Side-chain replacements in a minibinder for an XRE family regulator

The target is an XRE family transcriptional regulator from Actinomycetes, or possibly one domain of it. The binding site combines several stretches of helix with neighboring loops, and has both hydrophobic and acidic side chains.

The target sequence: MDTVAAPKRAWLKAYRDAVSLPVTTLVAELRDLLGARLVAYLGSVKETRAVRQWADGSREPSAATVTRLRDAYQIAVLLAAQEPRGVVQAWFQGMNPELDDVSPARLLREGPREDAGRRVSAAARSFAATGQ

The starting design, a 65-residue minibinder: MKFSKEFLKLEKYVNKIIRYVLKSKENRKELFYVLIKQVRKLSKEAGLSDEETNELIKMVEEAGE

Folding the sequences together gives this model.
Amino acid sequence: MDTVAAPKRAWLKAYRDAVSLPVTTLVAELRDLLGARLVAYLGSVKETRAVRQWADGSREPSAATVTRLRDAYQIAVLLAAQEPRGVVQAWFQGMNPELDDVSPARLLREGPREDAGRRVSAAARSFAATGQ
Amino acid sequence: MKFSKEFLKLEKYVNKIIRYVLKSKENRKELFYVLIKQVRKLSKEAGLSDEETNELIKMVEEAGE
């Protein structure tokens, strides 16, 4: 009942926003979806103060960090269209058999740049499809 | 009760994930929910019977109590 066009349209919107939002808005919205601690982890910083500073513009993340956070944003918005935020957060943190038993968050943070986003996105689509 | 080799392999894997989930301090309930969805997918891909699949699900549910 909820599956016809909504996931496809949500994915397209998430993609457009991920590539076009200002970094400050991107980080603020990602923090609302994933919590500051998970965003800090994805951004390779120890303290959530850095996440607040990225969101309010007083601190600029590196280009590599921005790319990683844009990938995470697209994936998080896709999943949040179908699952509560707590489940989305758990999905990012848990071991994933499609990702060789590493978590999606770890793969995005530490995986090969050209592969991590693609692999985590595919796993997210697989997870979204399984709930039927 | 005669479970397939595919079941025994997945049982070991699911127990491994359960141990990792039990170490988590955050979102543990949601992690078990995610694991159940992964078990359903893995069981279907491995061709497990309904009885075998239900046994794996039961194992995860009991770990989450």
């Amino acid at each position: 009942m909820d599956t016809v066009a909504a996931p496809k349209r949500a994915w397209l919107k998430a993609y457009r926003d991920a590539v076009s939002l200002p970094v400050t808005t991107l980080v603020a919205e990602l923090r609302d979806l994933l919590g500051a601690r998970l965003v800090a982890y994805l951004g390779s910083v120890k303290e959530t103060r850095a996440v607040r500073q990225w969101a309010d513009g007083s601190r600029e993340p590196s280009a590599a960090t921005v790319t990683r956070l844009r990938d995470a944003y697209q994936i998080a918005v896709l999943l949040a269209a179908q699952e509560p935020r707590g489940v989305v957060q758990a999905w990012f943190q848990g071991m994933n058999p499609e990702l060789d038993d590493v978590s999606p968050a770890r793969l995005l943070r530490e995986g090969p740049r050209e592969d991590a986003g693609r692999r985590v996105s595919a796993a997210a689509r697989s997870f979204a499809a399984t709930g039927q | 009760m005669k479970f397939s080799k595919e079941f025994l392999k997945l049982e070991k894997y699911v127990n491994k994930i359960i141990r990792y989930v039990l170490k988590s301090k955050e979102n543990r309930k949601e992690l078990f929910y995610v694991l159940i969805k992964q078990v359903r997918k893995l069981s279907k891909e491995a061709g497990l019977s309904d009885e075998e699949t239900n046994e794996l699900i039961k194992m995860v549910e009991e770990a989450g109590e």

On the target, V87, A90, W91 and F127 form a hydrophobic helical patch. A nearby loop carries M95 and P97 along with the acidic E98 and D101, while E83 sits in another loop. The binder's first helix lies against the M95 loop, and its second runs across the helical patch to P97.

All structures and binding outcomes here are predicted by computer, not measured. A script picks the replacements, and each candidate is built from and compared with the running best, initially the starting design.

The first candidate combines V34I and K41Q in the binder's second helix. Binding-wise, it is predicted to be severely impaired. Isoleucine keeps valine's contacts with target W91 and F127 and also reaches V87 and A90. Glutamine keeps the hydrogen bond to target S126 and touches T130, but loses lysine's salt bridge to E98. Crowding or the lost charge pair could be responsible, and this candidate cannot separate them.

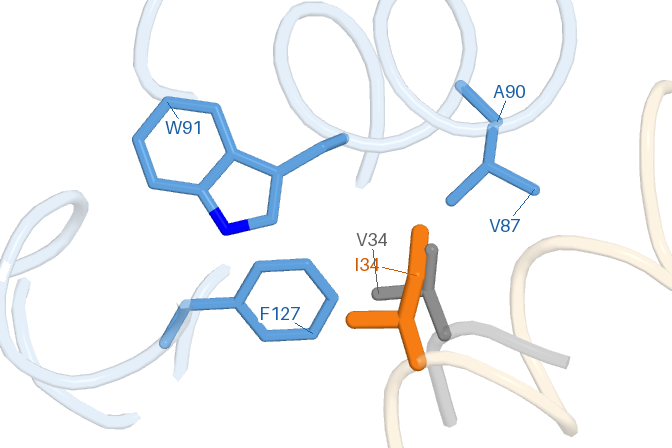
V34I beside target V87, A90, W91 and F127, with the old side chain gray, the new one orange and target residues blue. These views use one predicted model apiece and draw its polar contacts as dashes; the text goes by what most predictions agree on, which may be fewer bonds.

Next come V34F and K41N, at the same positions. Predicted binding strength is far lower than for the running best. The binder has no reliable placement, so its new contacts are unknown. Phenylalanine may be too large for the spot against target W91 and F127, and neutral asparagine cannot form a salt bridge with E98.

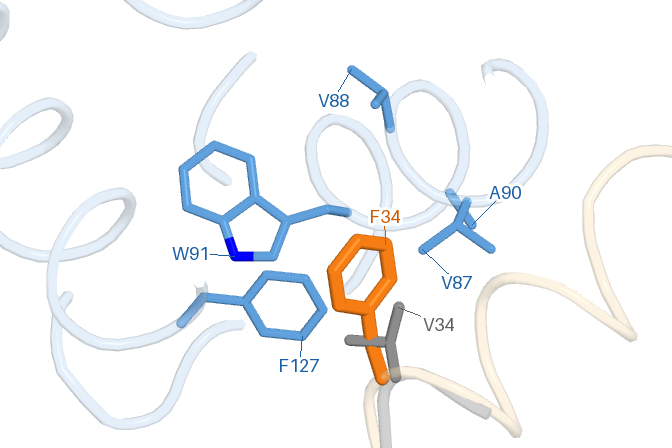
V34F laid onto the earlier pose, near target V87, A90, W91 and F127.

With Q38L, also in the second helix, the modelled complex is likely much looser than with the running best. The original glutamine rests against target P97, while the leucine variant cannot be placed with certainty. A hydrophobic side chain might seem a natural partner for proline, but this loop also offers polar backbone groups, which may suit an amide better.

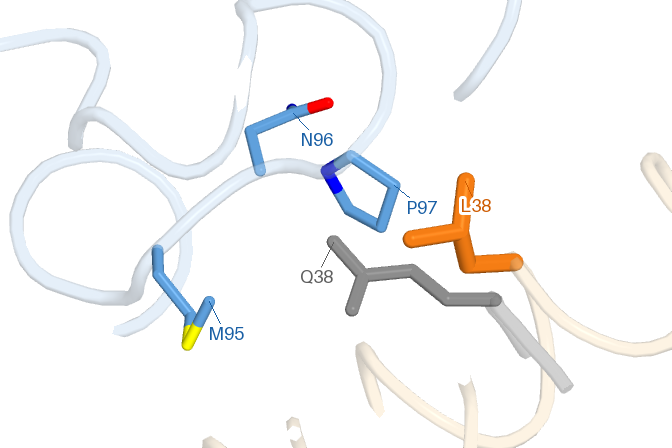
Q38L beside target M95, N96 and P97.

Y33A leaves the design a much weaker binder in the prediction. From the second helix, tyrosine hydrogen-bonds to target E83 and lies against both E83 and V87. Alanine has neither the hydroxyl nor the ring, which may be why no dependable binding arrangement emerges.

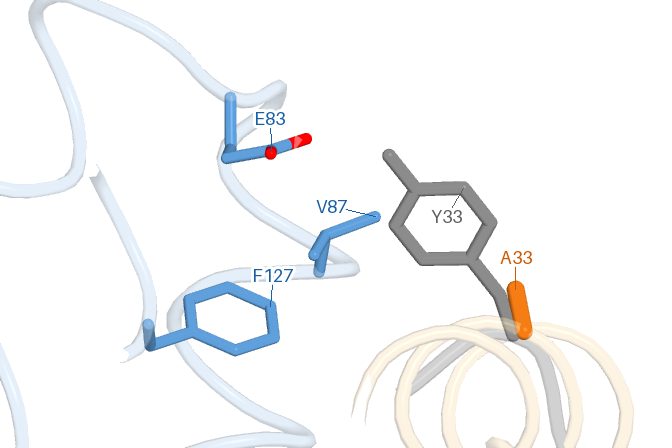
Y33A overlaid on the earlier pose, with target E83, V87 and F127.

Binding-wise, the V34A variant is predicted to be heavily impaired. Valine fits against target W91 and F127, and with alanine the binder's position becomes uncertain. Removing valine's methyl groups probably leaves those aromatic side chains poorly covered.

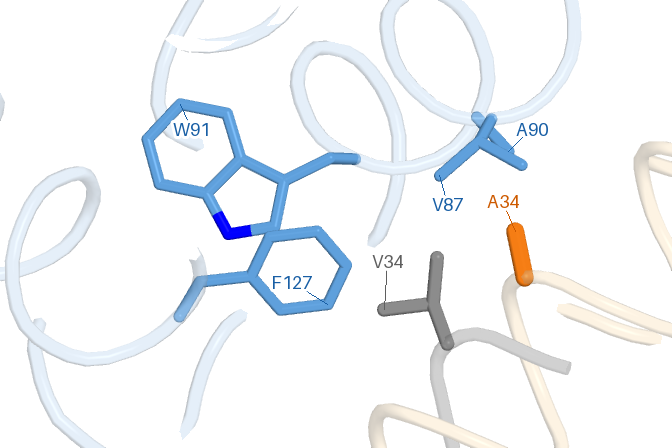
V34A facing target V87, A90, W91 and F127.

For V34F on its own, computed binding strength is far lower than for the running best. Again the binder finds no clear seat, this time with its K41 intact, so phenylalanine is enough to do the damage. Together with the alanine result, this suggests that the space beside target W91 and F127 is about the size of valine.

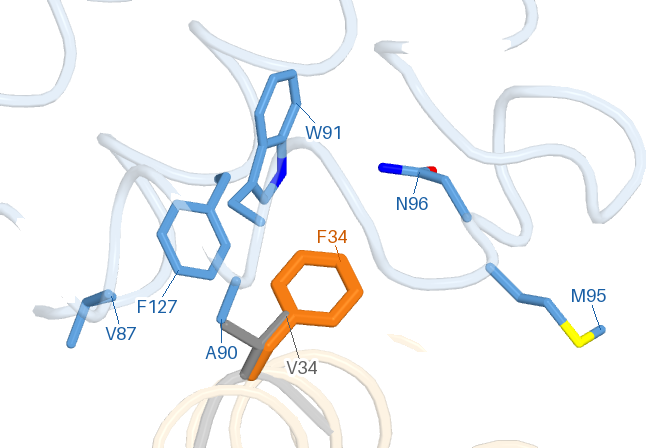
V34F set on the earlier pose, among target V87, A90, W91, M95 and F127.

The complex with the binder bearing Y33K is predicted to be much looser than with the running best. Lysine could in principle pair with target E83, tyrosine's hydrogen-bond partner, but no trustworthy structure supports that. A flexible, charged chain seems a poor substitute for a ring lying against target V87.

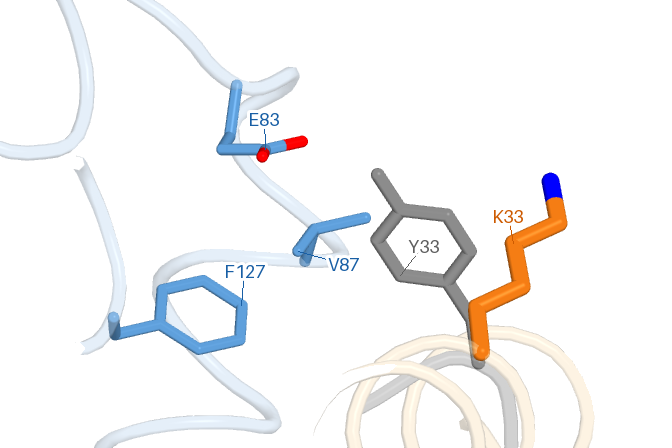
Y33K superimposed on the earlier pose, near target E83, V87 and F127.

N27L, in the loop between the binder's helices, makes for a much weaker predicted binder. Asparagine hydrogen-bonds to target Q93, which leucine's side chain cannot do. The variant's contacts are unresolved, so the cost could lie in the missing polar group or in an altered loop shape.

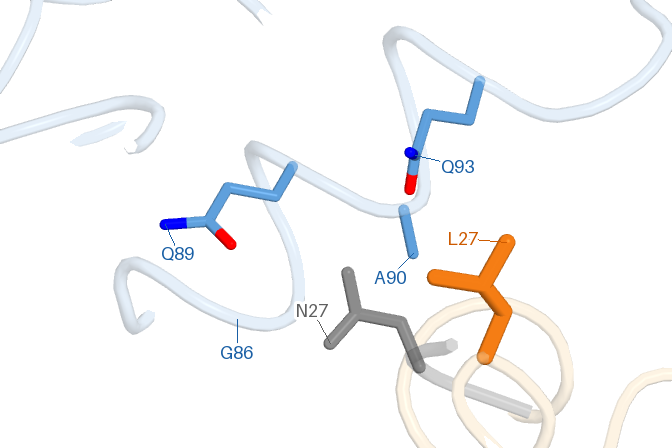
N27L laid onto the earlier pose, beside target G86, Q89, A90 and Q93.

For the Y33E variant, modelled binding is badly impaired, and no definite docking emerges. Glutamate gives up the ring against target V87 and would bring a negative charge close to E83. Since alanine and lysine also fare poorly, loss of the tyrosine itself is the simplest shared explanation.

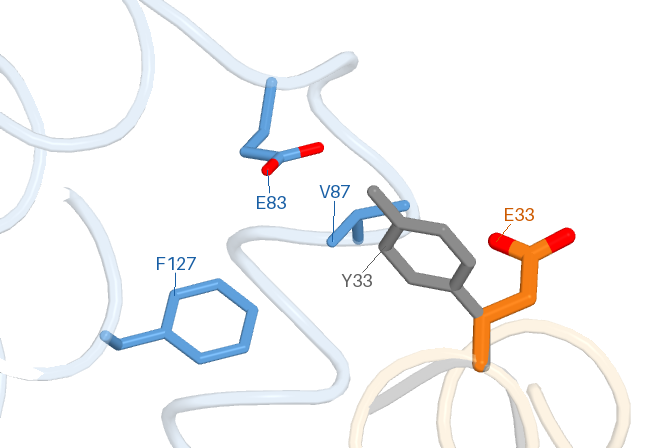
Y33E overlaid on the earlier pose, with target E83, V87 and F127.

Predicted binding strength for K37H, in the second helix, is far below that of the running best. The lysine forms a salt bridge with target E83, hydrogen-bonds to the backbone of F127 and lies along F127 and T130. Histidine is shorter and mostly uncharged, so it probably cannot do all of this, though the variant's geometry is too uncertain to check.

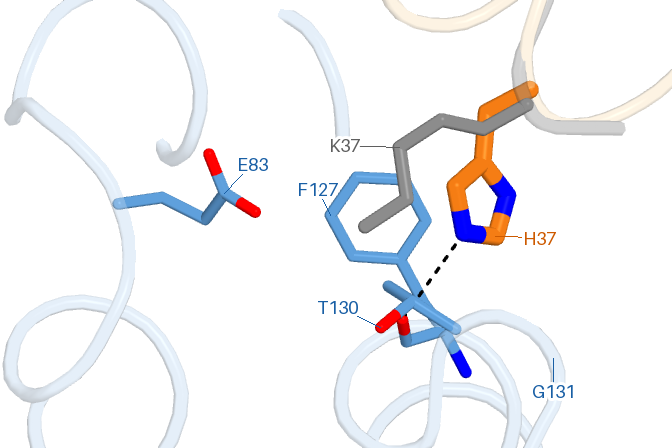
K37H near target E83, F127, T130 and G131.

With I17V in the first helix and L42G in the second, the complex is expected to be much looser than with the running best. The original residues touch target M95 and P97 respectively, and the variant has no settled position. Both replacements remove hydrophobic surface, and glycine may also destabilize its helix, so neither can be singled out.

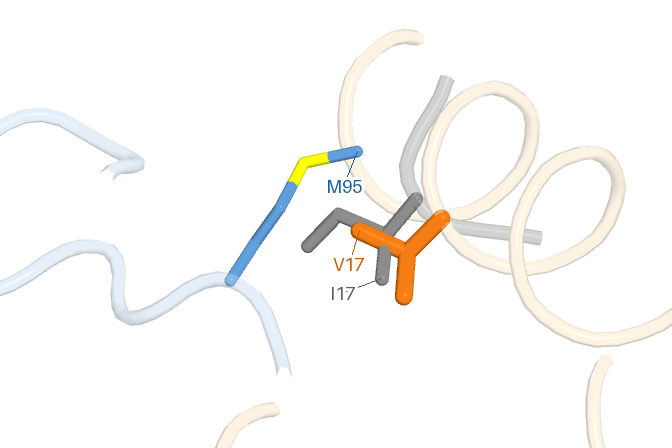
I17V beside target M95.

E30I, early in the second helix, leaves a much weaker binder by prediction. Glutamate sits against target G86 and V87, while isoleucine's contacts cannot be determined. Glycine leaves the target's backbone exposed here, and a branched hydrophobic side chain may fit that surface poorly.

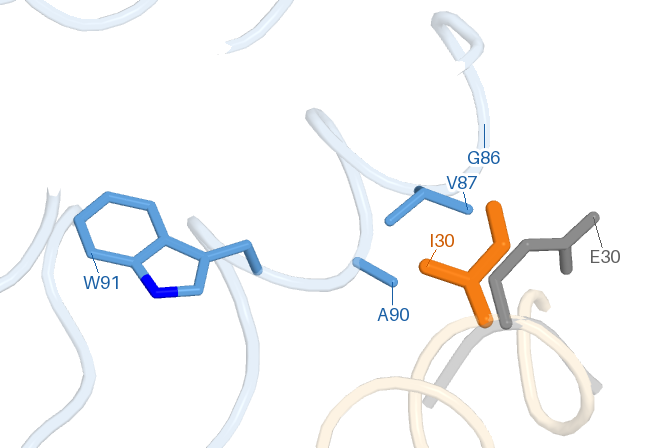
E30I placed on the earlier pose, near target G86, V87, A90 and W91.

Binding-wise, the L31P variant is computed to be severely impaired. Leucine contacts target A90, and the proline variant yields no convincing complex. Proline has less reach and lacks the backbone hydrogen used in helical bonding, so it may distort the second helix as well as weaken that contact.

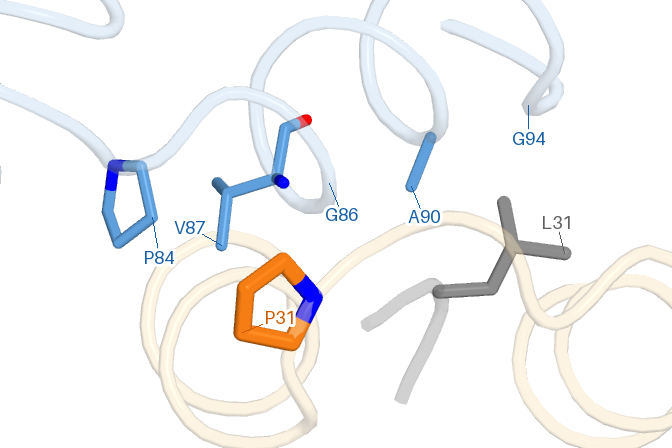
L31P laid onto the earlier pose, with target G86, V87, A90 and G94.

Binding strength for the E30H variant is predicted to be far lower than for the running best. Where this binder would sit is unclear. Histidine can form hydrogen bonds, but its rigid ring may be too bulky for the place glutamate occupies against target G86 and V87.

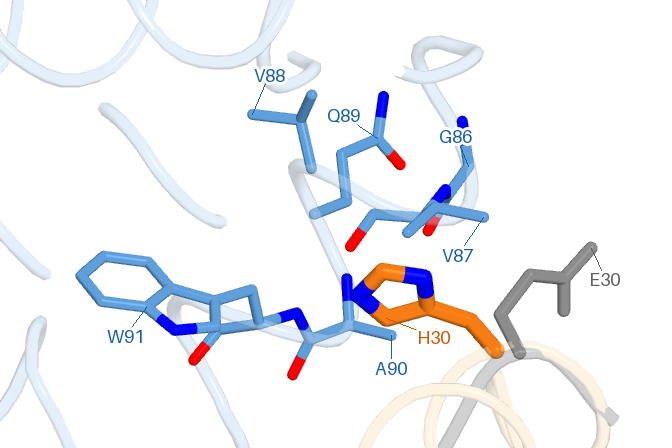
E30H overlaid on the earlier pose, beside target residues G86 through W91.

The next candidate pairs Y20E in the first helix with R40K in the second. Its modelled complex is likely tighter than with the running best. Glutamate touches target M95 as tyrosine does, and neither arginine nor lysine at binder position 40 makes a lasting target contact. The contacts do not explain the gain or show which replacement provides it. Both are carried forward in the new running best.

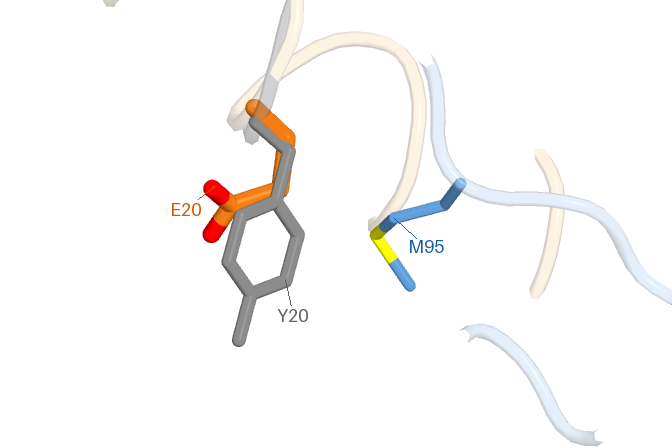
Y20E beside target M95.

Adding E30N leaves the design a stronger predicted binder. Asparagine keeps the contacts with target G86 and V87, while the binder's N27 switches its hydrogen bond from target Q93 to the backbone of G86. A small, neutral, polar side chain may let this region settle better than glutamate, isoleucine or histidine does, though the last two were tried in the starting design. E30N joins the running best.

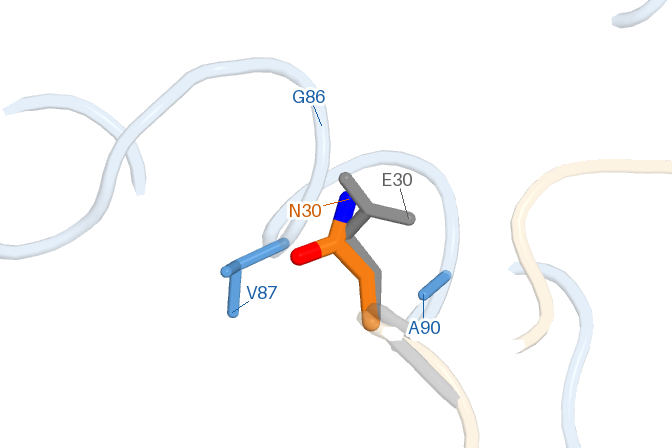
E30N facing target G86, V87 and A90.

For K16W, in the first helix, predicted binding is essentially unchanged. Lysine's salt bridge with target D101 gives way to tryptophan lying against M95 and D101. The added surface contact may roughly offset the lost charge pair. The running best keeps K16.

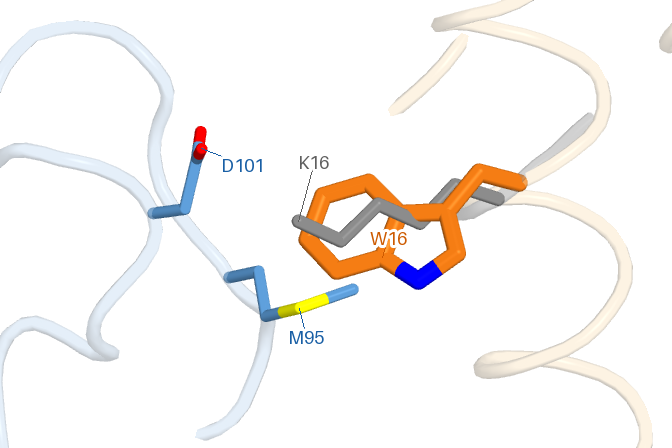
K16W near target M95 and D101.

Computed binding strength for the I17R variant is higher than for the running best. Like isoleucine, arginine rests against target M95, but it also hydrogen-bonds to that residue's backbone. Its long carbon chain appears to preserve the hydrophobic contact while its tip serves a polar group in the loop. I17R is carried forward.

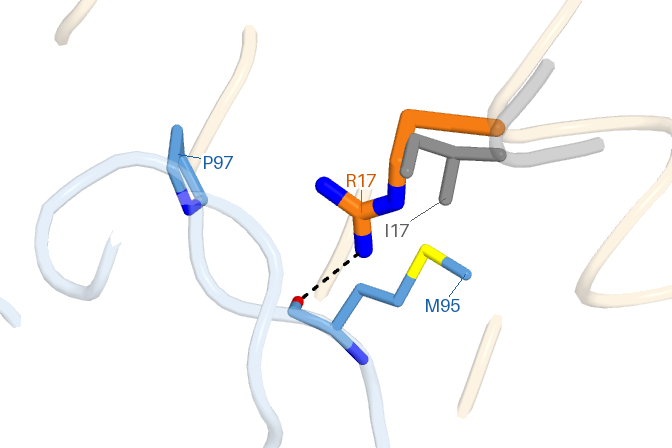
I17R beside target M95 and P97.

With R17P, the predicted complex is much looser than with the running best. Proline still touches target M95, but the hydrogen bonds to the M95 backbone from binder R17 and Q38 are gone. Binder K41 regains a hydrogen bond to target S126, while binder E45 comes close to the like-charged target E98. The lost backbone bonds and strain in the first helix are plausible causes, and R17 stays.

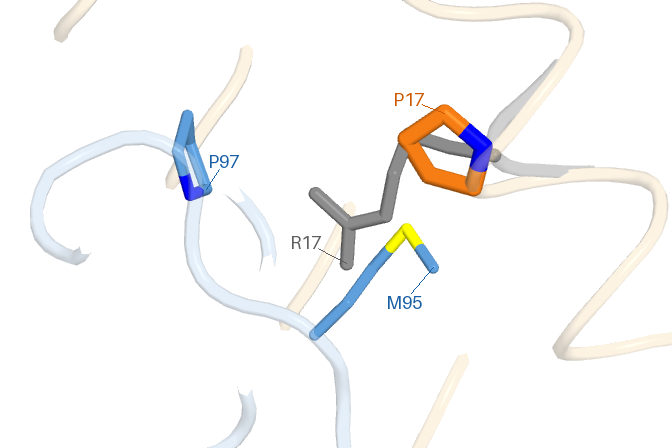
R17P beside target M95 and P97.

The best design overall carries I17R, Y20E, E30N and R40K. It is predicted to bind far better than the starting design, and its interface is modelled with confidence.

The final sequence: MKFSKEFLKLEKYVNKRIREVLKSKENRKNLFYVLIKQVKKLSKEAGLSDEETNELIKMVEEAGE

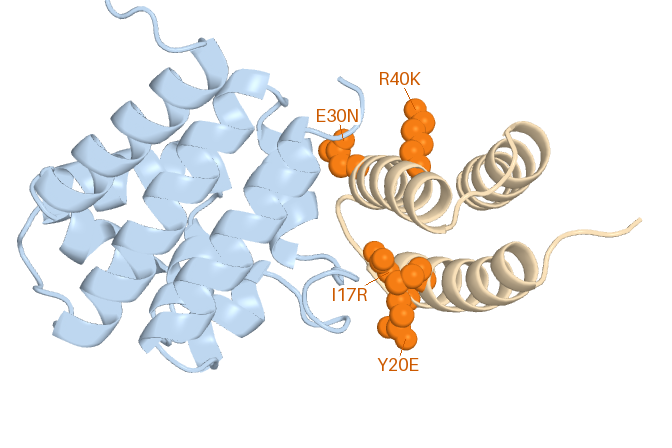
The final complex, with the target pale blue, the binder pale orange and the side chains changed by I17R, Y20E, E30N and R40K as orange spheres.

Against this target's helical patch, the predictions favor a closely fitted second helix. That means valine at binder position 34 against target A90, W91 and F127, tyrosine at 33 against E83 and V87, and lysine at 37 to reach E83 and the backbone of F127 and T130. Near target G86 they favor small polar side chains, with asparagine at binder positions 27 and 30, next to a leucine at 31 that covers target A90.

Along the target's M95 loop, the predictions favor side chains that combine close contact with a hydrogen bond to the backbone, as binder R17 and Q38 do. The binder also keeps Y13 against target P97 and D101, L42 against P97, and K41 paired with E98, though none of these is tested alone. Binder position 16 accepts lysine or tryptophan, and E20 and K40 are supported only as a pair.

In the binder, the predictions argue against proline at helical positions 17 and 31, shrinking or enlarging V34, giving up Y33 or K37, and placing isoleucine or histidine at 30. They also disfavor leucine in place of N27 or Q38, which suggests that the polar groups around the target's hydrophobic patch need polar partners.